The target is a transcriptional regulator from Yersiniaceae.

Target sequence: MNTGNTISNRAKSRRIELGLTQAEVAELAGITQQSYQQLEAGKTKKPRNLLEISSALKCTAQWLMYGKAKLSA

Starting nanobody, numbered sequentially along the chain: QVQLVESGGGLVQAGGSLRLSCTASGYSGTFDLMAWYRQAPGKERELVAAISDGGRTVYADSVKGRFTISRDNTKNTVSLQMDSLKPEDTAVYYCNAWAWRGGGLSTEDFWGQGTQVTVSS

Structure prediction before any mutation:
Amino acid sequence: MNTGNTISNRAKSRRIELGLTQAEVAELAGITQQSYQQLEAGKTKKPRNLLEISSALKCTAQWLMYGKAKLSA
Amino acid sequence: QVQLVESGGGLVQAGGSLRLSCTASGYSGTFDLMAWYRQAPGKERELVAAISDGGRTVYADSVKGRFTISRDNTKNTVSLQMDSLKPEDTAVYYCNAWAWRGGGLSTEDFWGQGTQVTVSS
């Protein structure tokens, strides 16, 4: 599966890049670890806490949802 | 220009305490996430603790119950109270601050220079 094409793959890749566990991302985002785990497993297409999840993953909500990464300045 | 300046590091005996502080200057907004990371010689940098602008916190398992992160948004300051220190906590500790920019269209990630914490047995 192409890792850049889904919210699940982008979230997982970014979390690993930051060295965070699923539990840590969930705690920062104010959701359960199970809810976050479902996002990474491809079972959640429109997470309710999108802004909080993207903040925990240090990325824009646009990039997380749609994959258009901002190029570095 | 945004600058993050850490203070409070030093040498302490095992079982002792230190309080790290980090103040951001040159930033007019509130950071969305502030954190402390650490890096010991020969190891990768790891998260120690993080705190959101809403006050949600996370801690690495190795420091839970011993370390407390806090922030003062009026001064753009983040602090780390480190109690019951162990030699394994010896590392350079880095302050980190992250924020949305441009109405959420971009982000900024700022890092301090690091402060040494050495815990002797």
């Amino acid at each position: 599966m192409n890792t850049g094409n889904t919210i699940s793959n982008r979230a997982k890749s970014r979390r690993i890049e930051l060295g965070l566990t699923q539990a840590e991302v969930a705690e920062l985002a104010g959701i359960t670890q199970q809810s976050y785990q479902q996002l990474e497993a491809g079972k959640t297409k429109k997470p309710r806490n999108l802004l909080e999840i993207s903040s925990a993953l240090k990325c824009t909500a646009q990039w997380l949802m749609y994959g258009k990464a901002k190029l570095s300045a | 220009q945004v600058q993050l300046v850490e203070s409070g590091g030093g040498l302490v005996q095992a079982g002792g305490s230190l309080r790290l502080s980090c103040t951001a200057s040159g930033y007019s907004g509130t950071f969305d996430l502030m954190a402390w990371y650490r890096q010991a010689p020969g190891k990768e940098r790891e998260l120690v603790a993080a705190i959101s602008d809403g006050g949600r916190t996370v801690y690495a398992d190795s420091v839970k119950g011993r370390f407390t992160i806090s922030r003062d948004n009026t001064k753009n300051t983040v602090s780390l109270q480190m109690d019951s220190l162990k030699p394994e906590d010896t590392a350079v500790y880095y302050c980190n601050a992250w924020a949305w920019r441009g109405g959420g269209l971009s982000t900024e990630d700022f890092w301090g220079q690091g402060t040494q914490v050495t815990v002797s047995s």

All structures and binding outcomes here are computational predictions, not measurements.

## Trial 1

R56E is predicted to bind more loosely than the template, the best design so far and here the starting nanobody. In CDR2, R56 rests against target A29 and G30, while the variant cannot be placed reliably. Repulsion from nearby target E27 may contribute.

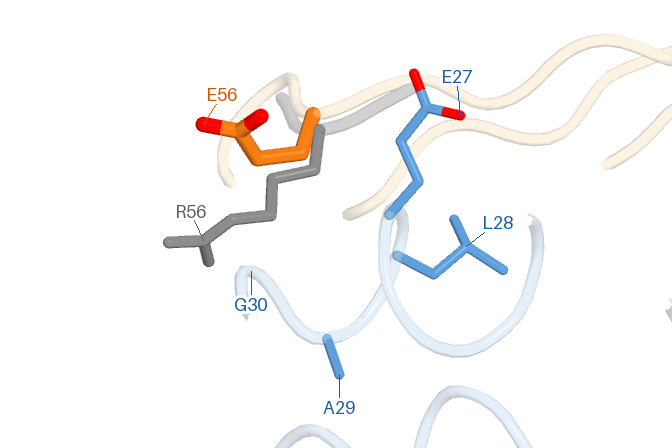
R56E overlaid on the template's pose, with the old side chain gray, the new one orange and target E27, L28, A29 and G30 blue. These views use one predicted model apiece and draw its polar contacts as dashes; some don't hold up in repeat predictions, and the text doesn't count them.

## Trial 2

Against the target, D109Q is predicted to perform worse than the template. D109 in CDR3 forms a salt bridge with target K58. Neutral glutamine cannot supply that charge pairing, which may explain the variant's uncertain binding mode.

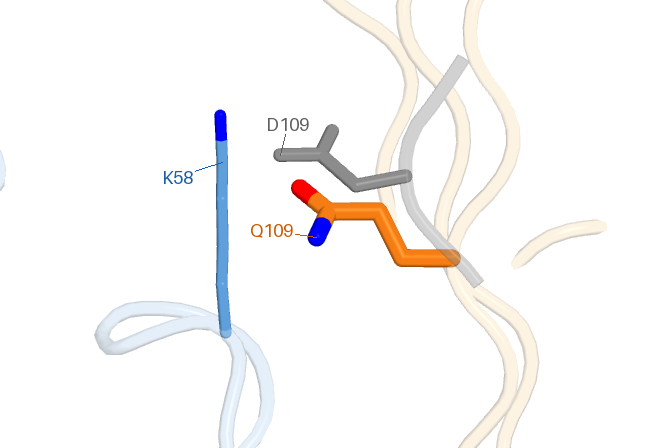
D109Q beside target K58.

## Trial 3

The binder receives R56Y+L105I, and predicted binding declines. Tyrosine replaces the arginine lying against target A29 and G30, and isoleucine replaces a CDR3 leucine that grazes target T60 and Q62. No dependable complex emerges, and the two effects cannot be separated.

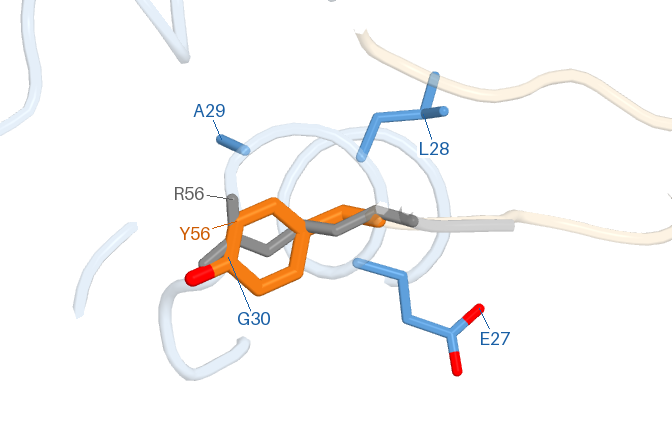
R56Y with target E27, L28, A29 and G30.

## Trial 4

T57V+S106G is modelled as a looser binder than the template. T57 in CDR2 only brushes target E27, as S106 in CDR3 does target T60. Both hydroxyls are removed and the placement becomes uncertain, a result these marginal contacts do not explain.

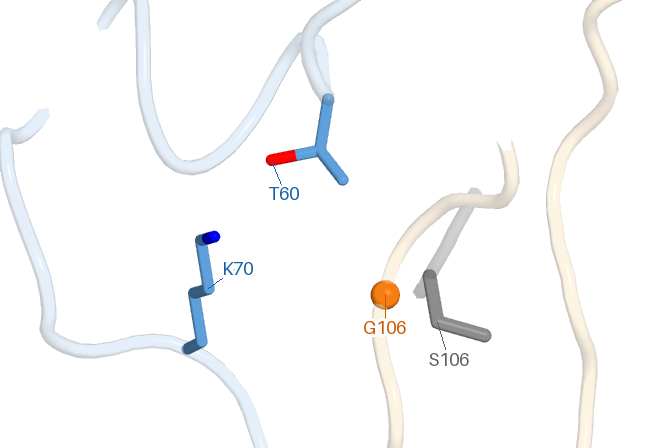
S106G with target T60 and K70.

## Trial 5

R56K is expected to underperform the template. Lysine keeps the positive charge, yet the arrangement against target A29 and G30 is no longer reliably modelled. Charge alone seems insufficient, so arginine's reach or flat guanidinium group may matter.

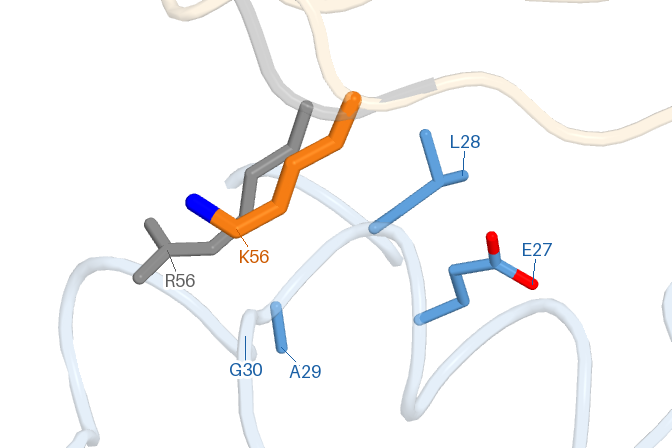
R56K with target E27, L28, A29 and G30.

## Trial 6

With T107A, predicted binding is essentially unchanged, and the template is retained. This CDR3 position trades contact with target C59 for a light touch on T60. Binder G104 gains a backbone-to-backbone hydrogen bond with target A61, possibly offsetting the loss.

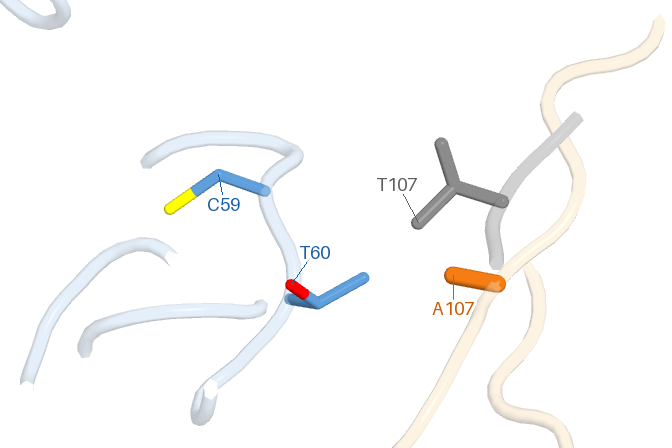
T107A with target C59 and T60.

## Trial 7

D109I is predicted to bind less tightly than the template. Isoleucine cannot form the salt bridge to target K58, and the binder's position is left unresolved. Polar and hydrophobic replacements both fare worse, pointing to the negative charge as the useful feature.

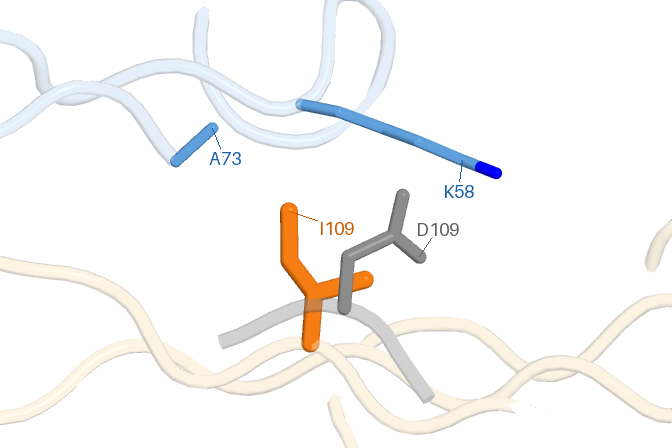
D109I with target K58 and A73.

## Trial 8

D32N is predicted to outperform the template and is carried forward. This CDR1 residue makes only glancing contact with target S55 before and after, so the contacts do not explain the gain. Removing a charge at the edge of the interface may help.

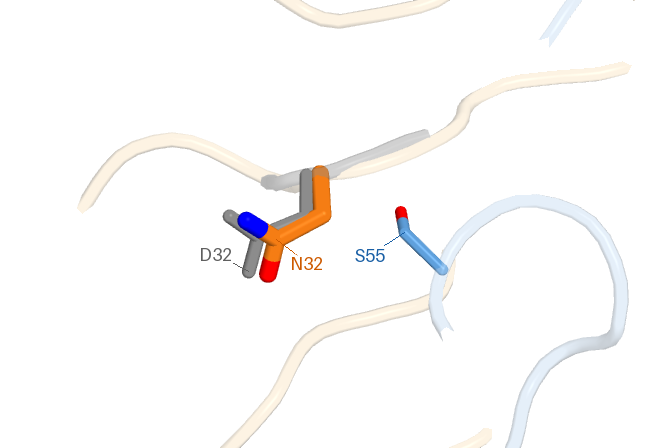
D32N beside target S55.

## Trial 9

Introducing T107L brings a decline in predicted binding. Leucine still meets target C59, and binder W100 gains contact there. However, binder L33, A50 and W98 lose their packing against target K58, L28 and C59, respectively. Since alanine is tolerated, the larger leucine may be prying neighboring contacts apart.

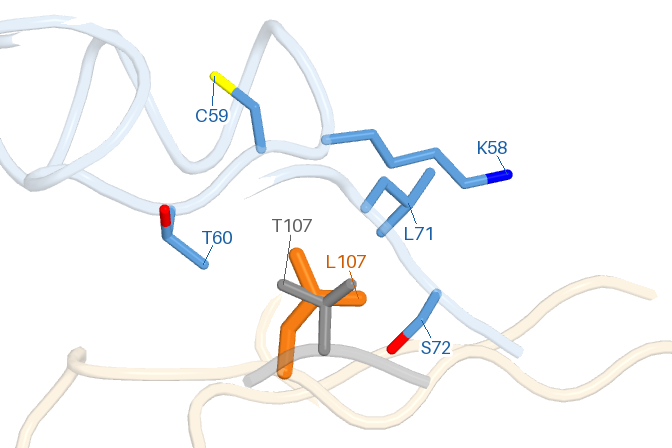
T107L with target K58, C59, T60, L71 and S72.

## Trial 10

R56K, now on the template carrying D32N, is again expected to loosen binding. Arginine lies against target G30, whereas lysine only skims target E27 and L28. This supports a role for arginine's shape.

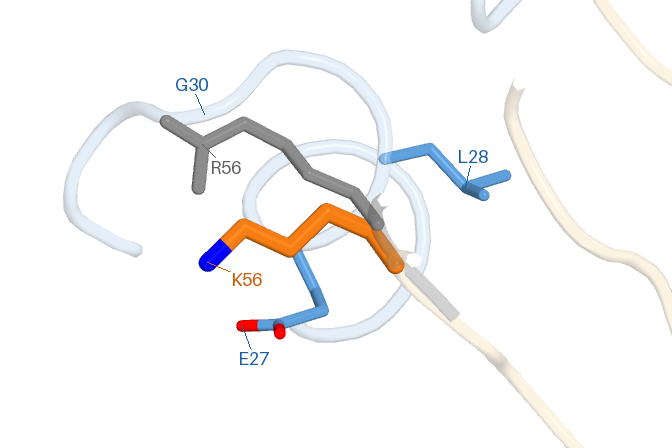
R56K with target E27, L28 and G30.

## Trial 11

Against the target, W98F is predicted to perform better, and it becomes the template. In CDR3, tryptophan contacts target S55, K58 and C59, while phenylalanine retains only K58. Binder D109 also gains packing against that lysine, so the smaller ring may let its neighbors settle more closely around it.

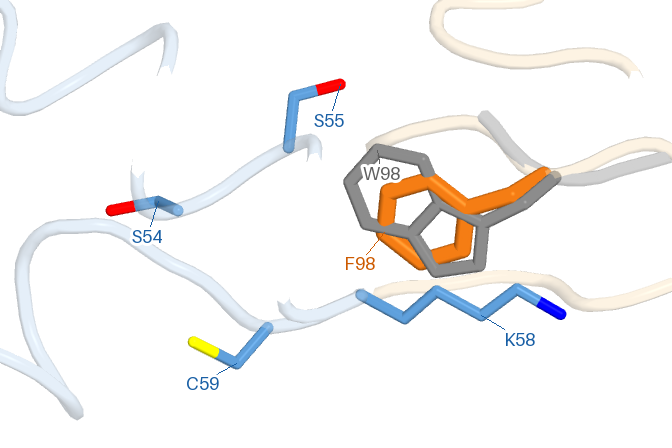
W98F with target S54, S55, K58 and C59.

## Trial 12

The change L33S causes a large decline in predicted binding. L33 in CDR1 spans target L28 and K58, and with serine no trustworthy complex is obtained. A small polar side chain probably leaves the target's leucine and the lysine's hydrocarbon stem poorly covered.

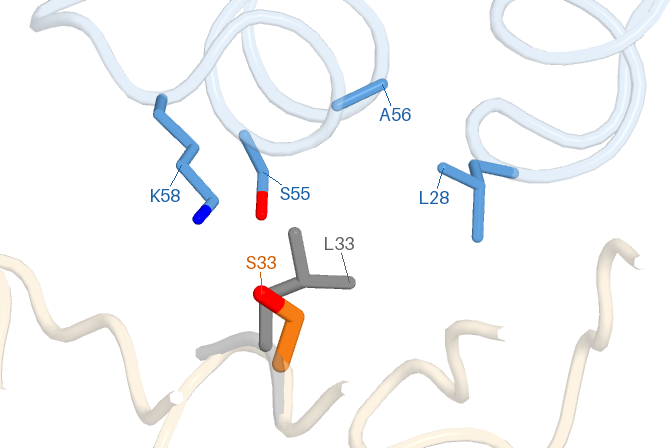
L33S with target L28, S55, A56 and K58.

## Trial 13

F98I is computed to bind far more loosely than the template. The ring that lies against target K58 is gone, and the variant has no well-defined placement. Tryptophan and phenylalanine both support the interface, suggesting that the lysine prefers an aromatic face to a branched aliphatic group.

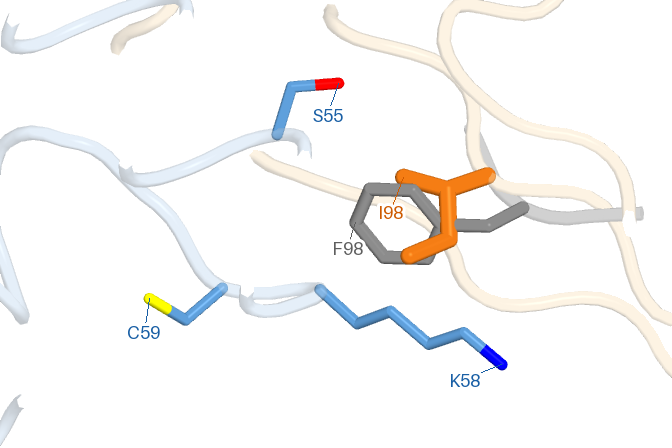
F98I with target S55, K58 and C59.

## Trial 14

N96K is expected to perform far worse than the template. N96 in CDR3 hydrogen-bonds to target K58, whereas the variant's binding mode is uncertain. Lysine cannot accept that bond and probably crowds and repels the target's own lysine.

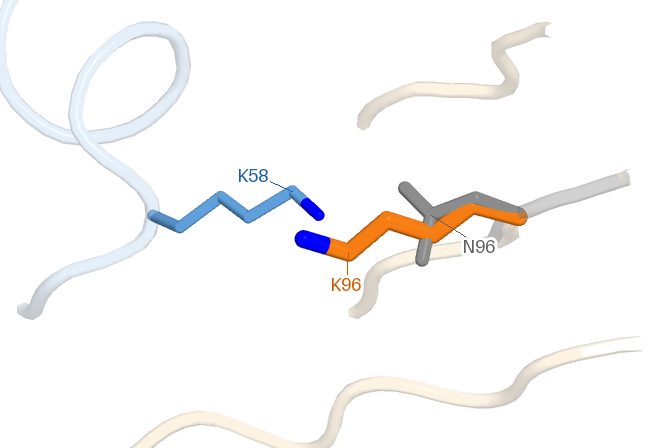
N96K overlaid on the template's pose, beside target K58.

## Trial 15

N32S leaves predicted binding about the same, so the template keeps asparagine. Serine turns a faint contact with target S55 into a hydrogen bond, without evident benefit. Its parity with asparagine fits a preference for a neutral polar residue over aspartate.

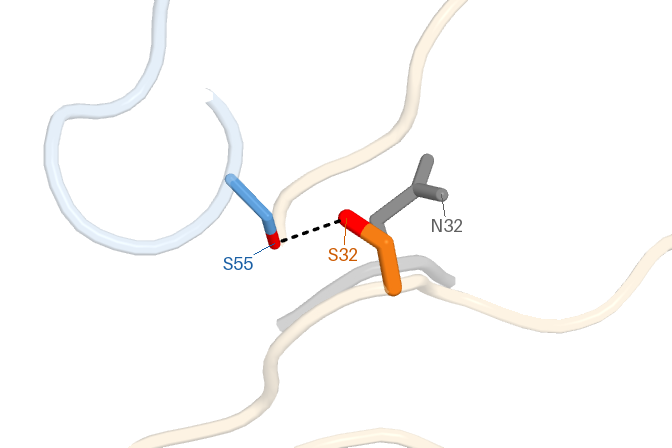
N32S beside target S55.

## Trial 16

W100L+S106E is predicted to bind far more tightly and becomes the template. In CDR3, L100 keeps tryptophan's contacts with target L51, S54 and S55, but loses T60 and a hydrogen bond to the C59 backbone. E106, like serine, only grazes target T60.

Elsewhere, binder R56 gains contact with target E27, binder F98 with target S55, and binder G104 forms a backbone-to-backbone hydrogen bond with target A61. Framework L47 loses target L20, and binder D109 loses its packing against target K58. The smaller leucine may let the loop reseat, but neither change is tested alone, so neither can take the credit.

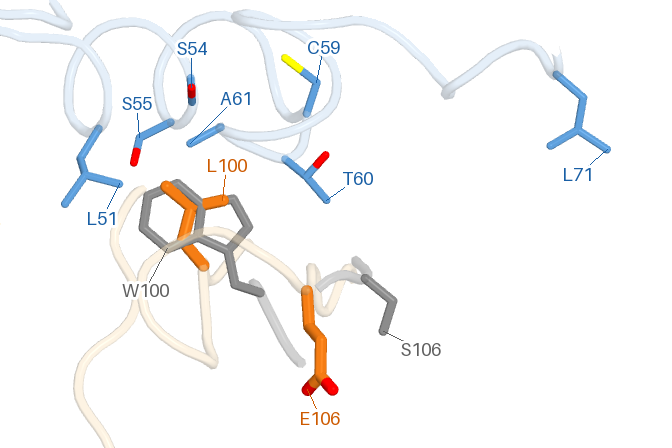
W100L+S106E with target L51, S54, S55, C59, T60, A61 and L71.

## Trial 17

S52T+T57A is predicted to perform on par with the template and is not adopted. In CDR2, threonine at 52 firms up a slight contact with target L28, while position 57 remains marginal to target E27. Binder R56 loses its packing against E27, which may cancel any gain.

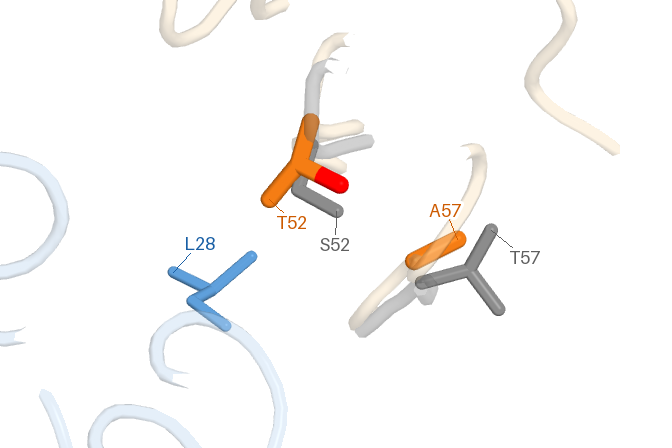
S52T+T57A beside target L28.

## Resulting design

The best design carries D32N+W98F+W100L+S106E. It has a confidently modelled interface and is predicted to bind far better than the starting nanobody.

Final sequence: QVQLVESGGGLVQAGGSLRLSCTASGYSGTFNLMAWYRQAPGKERELVAAISDGGRTVYADSVKGRFTISRDNTKNTVSLQMDSLKPEDTAVYYCNAFALRGGGLETEDFWGQGTQVTVSS

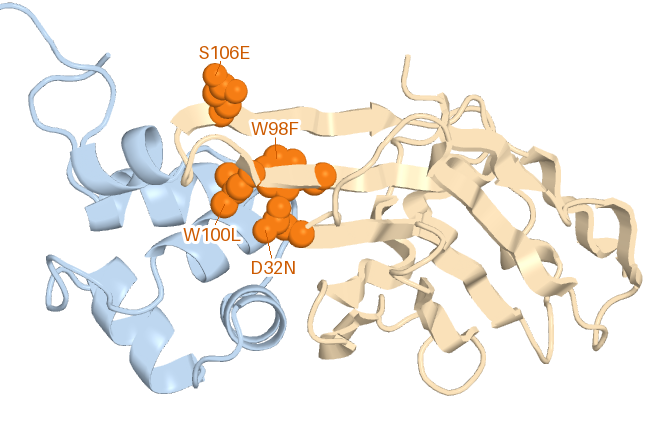
The final complex, with the target pale blue, the binder pale orange and side chains that differ from the start as orange spheres.

## What the target favors

The predictions favor a binder that surrounds target K58 with complementary groups: a negative charge at D109, a hydrogen-bond acceptor at N96, an aromatic ring at 98 (phenylalanine over tryptophan) and a hydrophobic side chain at L33.

On the helix bearing target E24, E27 and L28, binder L33, A50 and V58 provide nonpolar cover, though the last two are never varied. Arginine is preferred at binder position 56, where it finally forms a salt bridge with target E27 and contacts G30.

Around target L51, S54 and S55, the predictions favor leucine at binder position 100, tested only alongside E106, and a neutral polar residue at 32, where the final asparagine hydrogen-bonds to S55. Binder G104, L105 and T107 line the target's stretch from C59 to Q62, with position 107 suited to a small side chain.

The predictions argue most strongly against serine at binder position 33, lysine at 96 and isoleucine at 98. They also disfavor removing the charge at 109, placing leucine at 107 and replacing R56, even with lysine.